# Refining an antibody Fv against ALBA3

The target is the endonuclease ALBA3 from *Plasmodium falciparum*: MASTEEVSQERSENSIQVSMTKKPTFYARIGKRMFTGNEEKNPFDEVIITGLGNATKIAIGAASIMEKEDIGQIVKVQTAYFSSDRINRRIPKITIVLKKHPDFVAN

The starting binder is an antibody Fv: VH: EVQLVESGAEVKKPGSSVKVSCKASGYNFSLYIMHWVRQAPGQGLEWMGGILAILDEAYYAQKFQGRVTITADESTSTAYMELSSLRSEDTAVYYCARLSLFDLDSLDVWGQGTTVTVSS VL: QSALTQPASVSGSLGQSVTISCTGTSSDVGDYHVGSWYQQHPGKAPNLMIYETDRISGVSNRFSGSKSGNTASLTISGLQAEDEADYYCSSNADLESVVFGGGTKLTVL

Predicted starting complex, target first:
């Protein structure tokens, strides 16, 4: 592939792209809120968590917390690579899809 | 198109309060921290605080703790910054700026600025 | 004084290059990661130019960022008159706060 692939993309409303600068618990709280909704926004049925490179551990951690706390169930884990025509290496990406846990209770 | 539009300029007397609004459009307002940054004439940028609407959590710089209140209205995608007990030193341009927590961890979109002048 | 240290001013001639440094001043180096660069023209809001070492979409390739240890650098090559502005570095000092450097005035001679 000869084209540069941009890391930053327009996100869907239920997608969380994590970074190394925040803890997994921070993203798990956001995921929980996405399943809860509020007066203005209906709850989502799915939450998508993504991480690039070193941030993959943050994505895994966030999804694991959500499953351990009965907030969500992991239904898909997908790995992929991105490449850039400026460098000859592939950057790992993880995508984790969670559905609302059957026993989820909004606070 | 992502935009942040702030309320108009204000002239205030010492001891009063000012409330600046910042209306966001073109993105999911609740998923980004909205920060407030001020700049006195001839001075640098000074962070005041921010709010993450999806968690209903506000954060404050220690210097402004007790004088600033930052709120958000998800239904109108609008953030507010209220600064009380105004002094002449609070004369500044007040910016709202969106922090891209999920992509860049940086202030990627800024409002046009609201000039607040505190004079007697 | 800011926790992020920048020179107060730098200058360069048209067509040349300048580098603006930004160094964290915390004794705990892990607490201050210089992350972004902003350009501000007089009377205008700051504009994000560089995230970490990556240019923001639409920013000229004359602008480049680099990092080494606790210091970030913004290099502007092929200086043009329009580059004359104030430049600020920033980092997230903790999870929800922002720290700015003191700013650097760039003069194009």
């Amino acid at each position: 592939m000869a084209s540069t692939e941009e890391v930053s993309q327009e996100r869907s409303e239920n997608s969380i792209q994590v970074s190394m600068t925040k803890k997994p618990t921070f993203y798990a709280r956001i995921g929980k809120r996405m399943f809860t909704g509020n007066e203005e926004k209906n709850p989502f049925d799915e939450v998508i968590i993504t991480g690039l490179g070193n941030a993959t551990k943050i994505a895994i951690g966030a999804a694991s917390i959500m499953e351990k706390e009965d907030i969500g169930q992991i239904v898909k884990v997908q790995t992929a690579y991105f490449s850039s025509d400026r460098i000859n290496r592939r950057i790992p990406k993880i995508t984790i899809v969670l559905k609302k846990h059957p026993d989820f209770v909004a606070n | 198109e992502v935009q942040l539009v702030e309320s108009g300029a204000e002239v205030k007397k010492p001891g009063s309060s000012v409330k600046v609004s910042c209306k966001a459009s073109g993105y999911n307002f609740s998923l980004y921290i909205m920060h407030w940054v001020r700049q006195a004439p001839g001075q640098g940028l000074e962070w005041m605080g921010g709010i993450l609407a999806i968690l209903d959590e506000a954060y404050y710089a220690q210097k402004f703790q007790g004088r600033v209140t930052i709120t958000a209205d998800e239904s109108t995608s609008t953030a507010y910054m209220e600064l009380s007990s105004l002094r002449s030193e609070d004369t500044a341009v007040y910016y709202c700026a969106r922090l891209s927590l999920f992509d860049l961890d940086s202030l990627d979109v800024w409002g046009q600025g609201t000039t607040v002048t505190v004079s007697s | 004084q800011s926790a992020l240290t920048q020179p107060a001013s730098v200058s360069g001639s048209l067509g040349q290059s300048v580098t603006i440094s930004c160094t964290g001043t915390s004794s705990d180096v892990g607490d201050y990661h210089v992350g972004s660069w902003y350009q501000q023209h007089p009377g205008k809001a700051p504009n994000l130019m560089i995230y970490e070492t990556d240019r923001i979409s639409g920013v000229s390739n004359r602008f480049s960022g680099s990092k080494s240890g606790n210091t970030a650098s913004l290099t502007i090559s092929g200086l043009q008159a329009e580059d004359e502005a104030d430049y600020y570095c920033s980092s997230n000092a903790d999870l929800e706060s922002v720290v700015f450097g003191g700013g650097t005035k760039l003069t194009v001679l």

Numbering is sequential along each chain. Binder residues carry the prefix VH or VL, and all others belong to the target.

The site centers on a target helix bearing F26, I30 and M34. VH L31, L52, I54, L55 and L101 cover these nonpolar residues, while VH E57 forms a salt bridge with target R29. CDR-H3 also reaches the neighboring strand and loop, from target I16 to T21, and VL L95 meets target K22.

All structures and binding outcomes here are computed, not measured. Each variant is built on, and compared with, the best design so far, called the reference.

## Variant 1

VH F102Y, placed in the starting design, appears slightly favorable to predicted binding. Tyrosine keeps the phenylalanine's packing against target I16 and Q17, and adds contact with R11 and a backbone hydrogen bond to Q17. These modest additions may explain the gain, and the edit is carried forward.

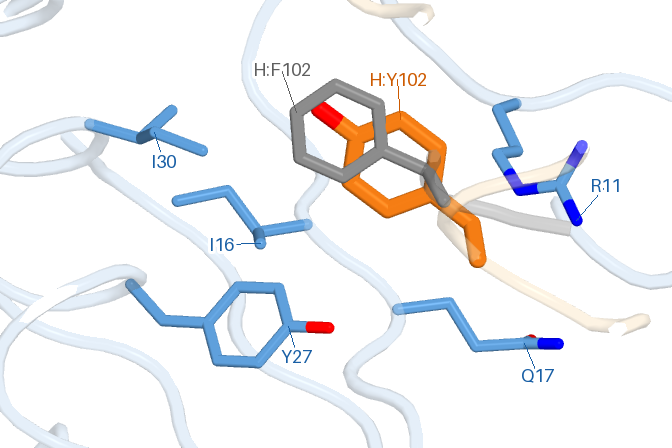
VH F102Y is shown near target R11, I16 and Q17, with the old side chain gray, the new one orange and target residues blue. Only one of the repeated predictions is pictured each time, with dashes for its possible hydrogen bonds; the description keeps to bonds found in a majority of the models.

## Variant 2

Introducing VH N28R, L101I, Y102S and L104D greatly raises predicted affinity. Where asparagine only grazed the surface, VH R28 hydrogen-bonds to the backbone of target S12 and S15, a role suited to its long reach and several donor groups. VH I101 keeps target F26 and Y27 and adds nonpolar contact with I30.

The small VH S102 gives up target R11 and I16 but bonds to the Q17 backbone, and VH D104 trades target R86 for the polar T21. No single edit can be credited, and all four enter the reference.

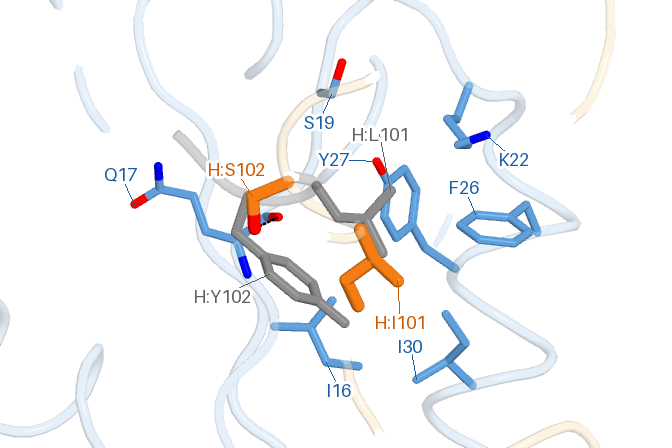
VH L101I and Y102S are shown with target Q17, F26, Y27 and I30.

## Variant 3

Under VH M34I, VH D103G and VL N92D, computed affinity moves downward. VH 103 only skims the target before and after, and the other two positions make no lasting contact. Nevertheless, the pose shifts, and VH R28 loses its bonds to the backbone of target S12 and S15. Glycine may loosen CDR-H3, although its effect is not isolated. The reference stands.

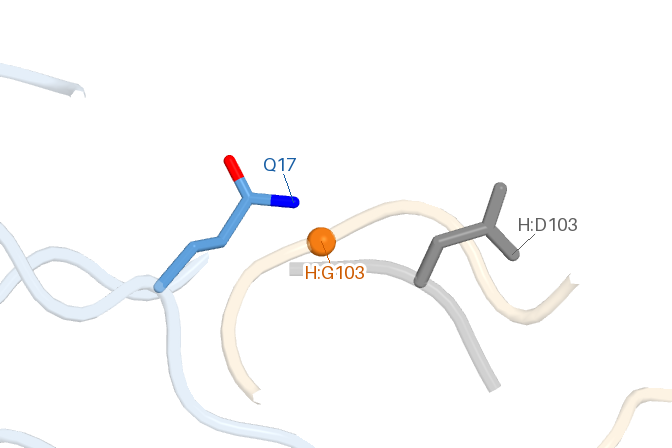
VH D103G is shown beside target Q17, with the old binder overlaid on the new pose.

## Variant 4

The binder bearing VH I101L, S102Y and D104Y is predicted to hold the target far more weakly than the reference. VH L101 exchanges target I30 for K22, VH Y102 lies against target I16 and I30, and VH Y104 leaves target T21 for E5. The binder moves, again breaking backbone bonds made by VH R28. This pose may prefer a more compact CDR-H3, and the edits are dropped.

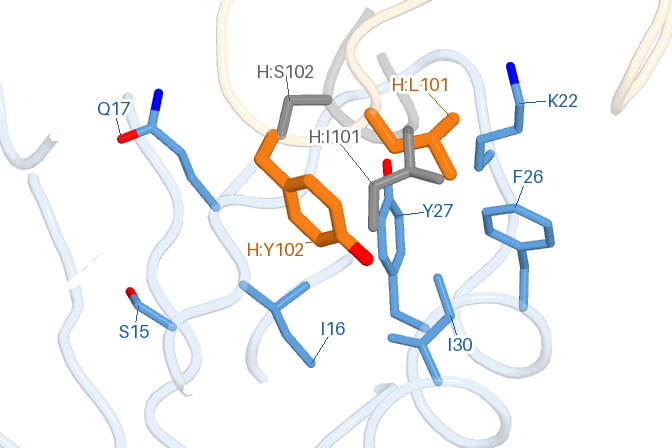
VH I101L and S102Y are shown with target I16, Q17, K22, F26 and I30.

## Variant 5

It seems that VH M34I, VH S106G and VL E96D together favor predicted binding. None of the new residues touches the target consistently, and VL E96 had only brushed target F26, so the contacts do not explain the gain. All three edits join the reference.

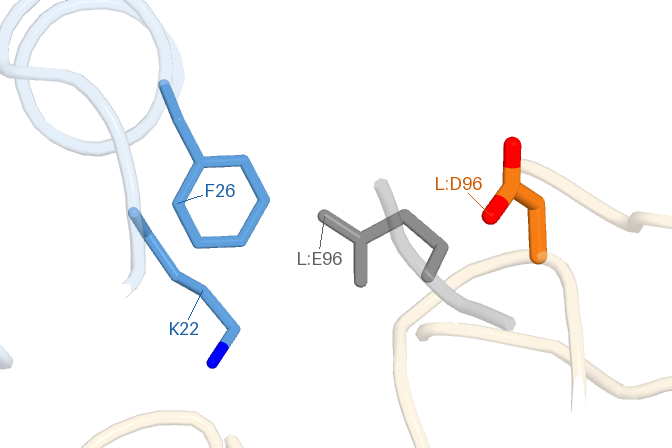
VL E96D is shown near target K22 and F26.

## Variant 6

Introducing VL L95E keeps predicted affinity about level. Leucine rests on target K22 and F26, whereas glutamate lies against K22 and K23 and bonds to the K23 backbone. An acid suits these lysines, which may offset the lost nonpolar contact. The reference keeps leucine.

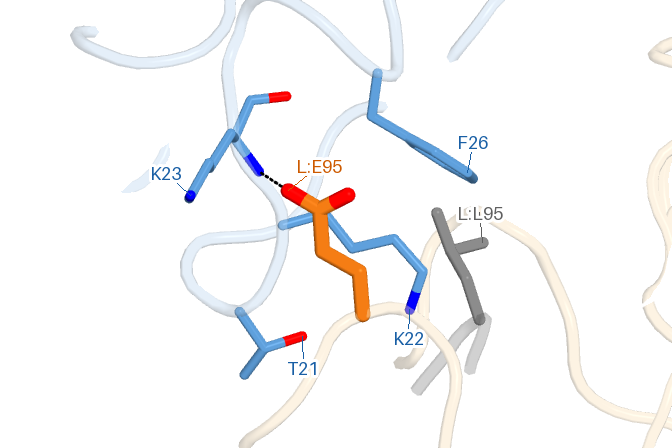
VL L95E is shown with target K22, K23 and F26, with the old binder overlaid on the new pose.

## Variant 7

Under VH E57W, modelled affinity falls sharply. The salt bridge to target R29 disappears, and tryptophan settles against R33 and T36 in a shifted pose that also separates VH L52 from target F26. This single edit shows that the glutamate matters, though lost charge and added bulk could both contribute. It is discarded.

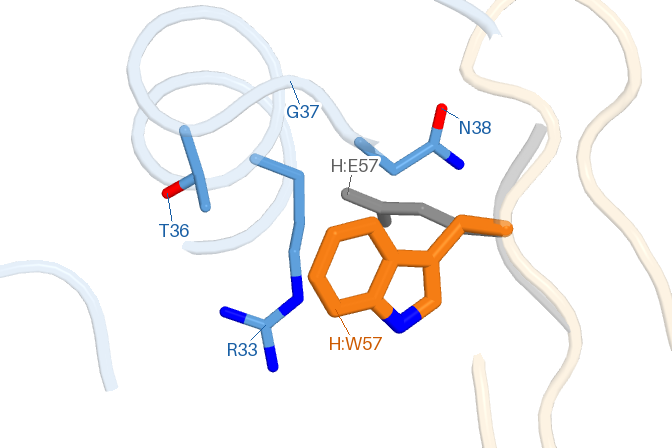
VH E57W is shown near target R33 and T36, with the old binder overlaid on the new pose.

## Variant 8

The binder bearing VH R28I, S100E and D104Y is expected to bind far less well than the reference. VH I28 still touches target E13, but its side chain cannot donate arginine's hydrogen bonds. VH Y104 bonds to target Y27 in place of S19 and T21, and VH E100 loses serine's faint contact with target K22. Losing two sets of polar anchors is the likely cost, and no edit is kept.

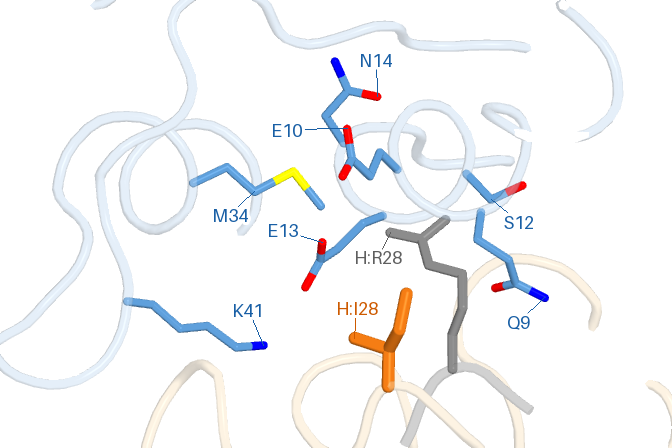
VH R28I is shown beside target S12, E13 and N14.

## Variant 9

VH S100T, I101A, D103G and D104Y, placed in the reference, appear strongly unfavorable to predicted binding. The complex is too uncertain for new contacts to be read. In the reference, VH I101 covers target F26 and VH D104 bonds to target S19 and T21, so their replacement plausibly removes much of the loop's grip. The variant is set aside.

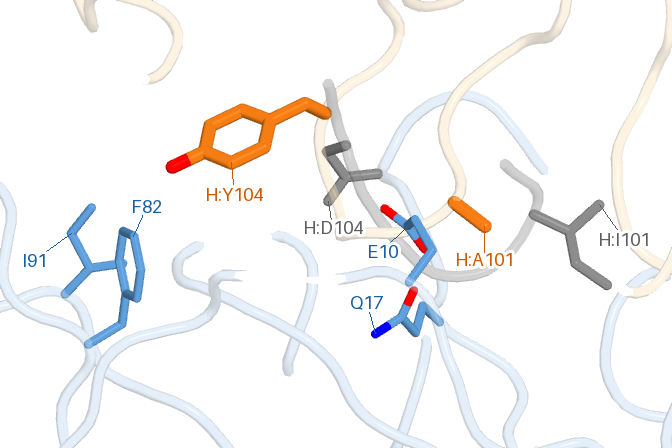
VH I101A and D104Y are shown with target E10, Q17, F82 and I91, with the old binder overlaid on the new pose.

## Variant 10

Introducing VH L52M, I54D, I101T and D104N greatly lowers computed affinity, and no reliable pose emerges. VH I54 and I101 ordinarily meet the nonpolar face of the target helix, where aspartate and threonine would probably shed water with little compensation. The individual effects cannot be separated, and the reference is unchanged.

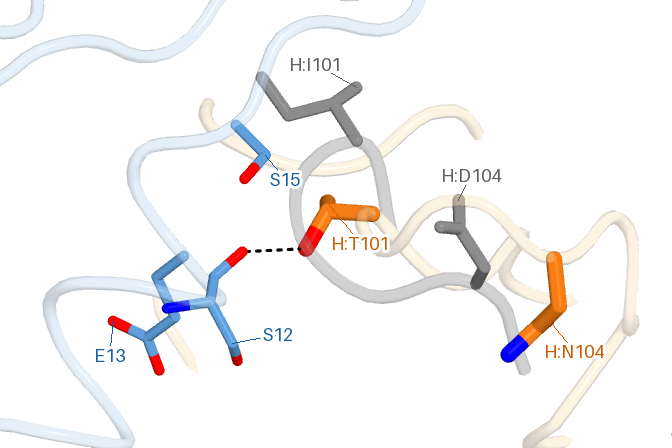
VH I101T and D104N are shown with target S12, E13 and S15, with the old binder overlaid on the new pose.

## Variant 11

Under VH I101V, VL D94N and VL L95S, predicted affinity hardly moves. VH V101 retains contact with target F26 and the backbone bond to Y27, and also reaches I30. Valine, nonpolar and beta-branched like isoleucine, seems an adequate substitute. VL S95 trades packing for a backbone bond to target K22, while VL 94 stays peripheral. The edits are not adopted.

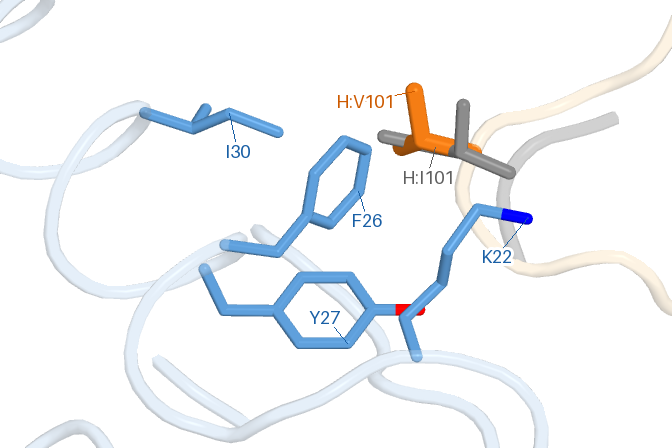
VH I101V is shown with target F26, Y27 and I30.

## Variant 12

The binder bearing VH I101L, VH D103T, VL L95S and VL S97T is predicted to bind far more weakly than the reference. In a shifted pose, VH L101 keeps target F26 but loses the bond to Y27, and VH T103 meets target R11. Neither edited VL residue holds the target. Variant 4 also contains VH I101L, which suggests, without proving, that leucine's shape fits less well. The reference stands.

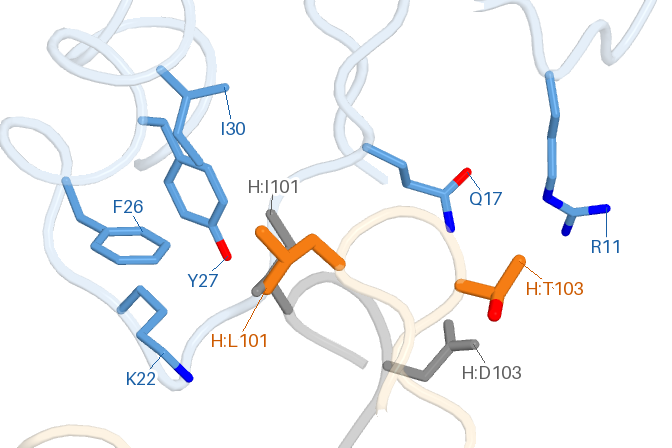
VH I101L and D103T are shown with target R11, F26 and Y27.

## Variant 13

It seems that VH I101V with VL D54N, A93P and L95G is unfavorable to predicted binding. Valine preserves the contacts with target F26 and Y27, as in variant 11, so suspicion falls on the light chain. VL G95 bonds through backbone to target K22 but loses leucine's packing. VL 54 and 93 remain off the target, though proline and glycine may reshape CDR-L3. Nothing is carried forward.

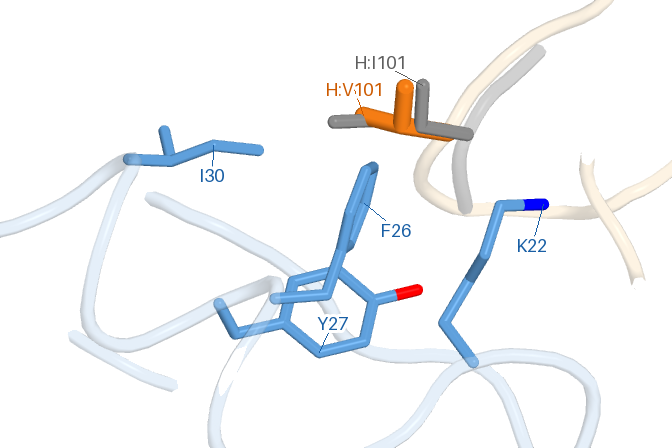
VH I101V is shown among target K22, F26, Y27 and I30.

## Variant 14

Introducing VH I101A alone sharply lowers predicted affinity and leaves the binder's placement unresolved. Isoleucine rests against target F26, and alanine's methyl group is probably too small to fill that space. The edit isolates the importance of this side chain, and the reference retains isoleucine.

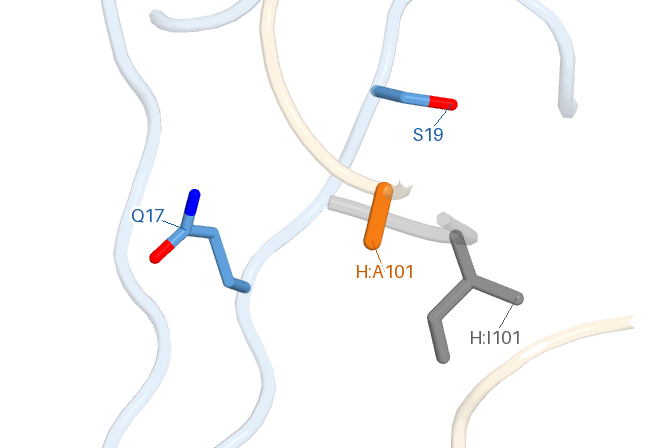
VH I101A is shown with target Q17 and S19, with the old binder overlaid on the new pose.

## Variant 15

Under VH L52F, L55R and E57Y, computed affinity drops steeply. With no trustworthy pose, only the old contacts offer clues. The edits remove the acidic partner of target R29, put a positive charge where VH L55 lay against that same arginine, and add bulk beside target F26. Repulsion and crowding are both plausible, and the edits are dropped.

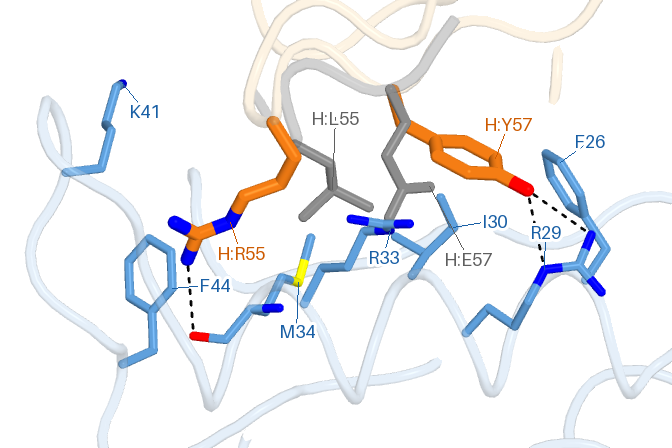
VH L55R and E57Y are shown with target F26, R29 and R33, with the old binder overlaid on the new pose.

## Variant 16

The binder bearing VH R28H, I54E, D103Y and D104T is expected to hold the target far less well than the reference. Its pose is uncertain. VH H28 lacks arginine's reach, VH E54 brings charge to a position facing target I30 and M34, and VH T104 replaces the acid bonded to target S19 and T21. Any of these could contribute, while VH 103 had little contact to lose. The reference remains.

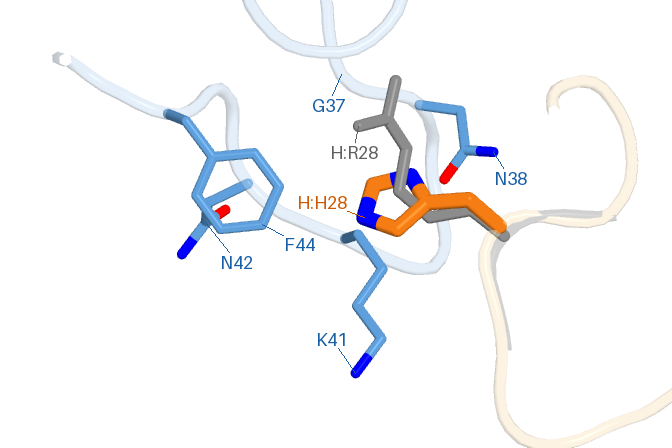
VH R28H is shown with target N38, K41 and F44, with the old binder overlaid on the new pose.

## The final design and what the target wants

Variant 5 is the best overall, with far better predicted binding than the start and an interface modelled with moderate confidence. It carries VH N28R, M34I, L101I, F102S, L104D and S106G, together with VL E96D.

Its sequence is: VH: EVQLVESGAEVKKPGSSVKVSCKASGYRFSLYIIHWVRQAPGQGLEWMGGILAILDEAYYAQKFQGRVTITADESTSTAYMELSSLRSEDTAVYYCARLSISDDDGLDVWGQGTTVTVSS VL: QSALTQPASVSGSLGQSVTISCTGTSSDVGDYHVGSWYQQHPGKAPNLMIYETDRISGVSNRFSGSKSGNTASLTISGLQAEDEADYYCSSNADLDSVVFGGGTKLTVL

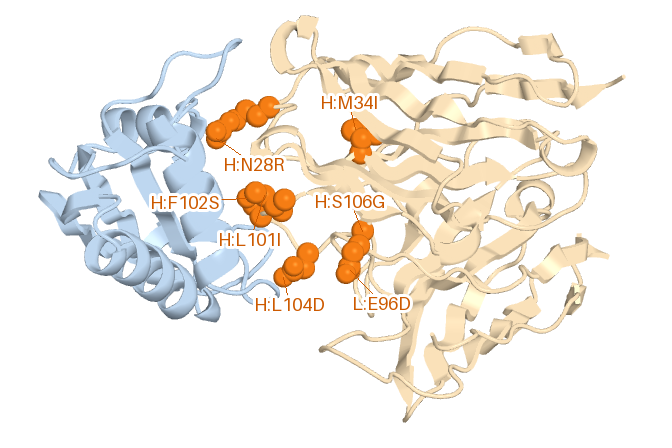
The final complex is shown with the target pale blue, the binder pale orange and side chains that differ from the start as orange spheres.

The predictions favor a nonpolar core over target F26, I30 and M34, supplied by VH L31, L52, I54, L55 and I101. Single edits give the firmest support to isoleucine at VH 101, where valine also appears tolerable, and to glutamate at VH 57, opposite target R29.

Around this core, they favor hydrogen-bonding side chains, although the evidence comes from combined edits: arginine at VH 28 for the backbone of target S12, E13 and S15, serine at VH 102 for target Q17, and aspartate at VH 104 for target S19 and T21. VL 95 is more permissive and accepts glutamate.

They disfavor alanine at VH 101 and tryptophan at VH 57. Less certainly, they also argue against leucine at VH 101, charged residues at VH 54 or 55, and tyrosine at VH 104.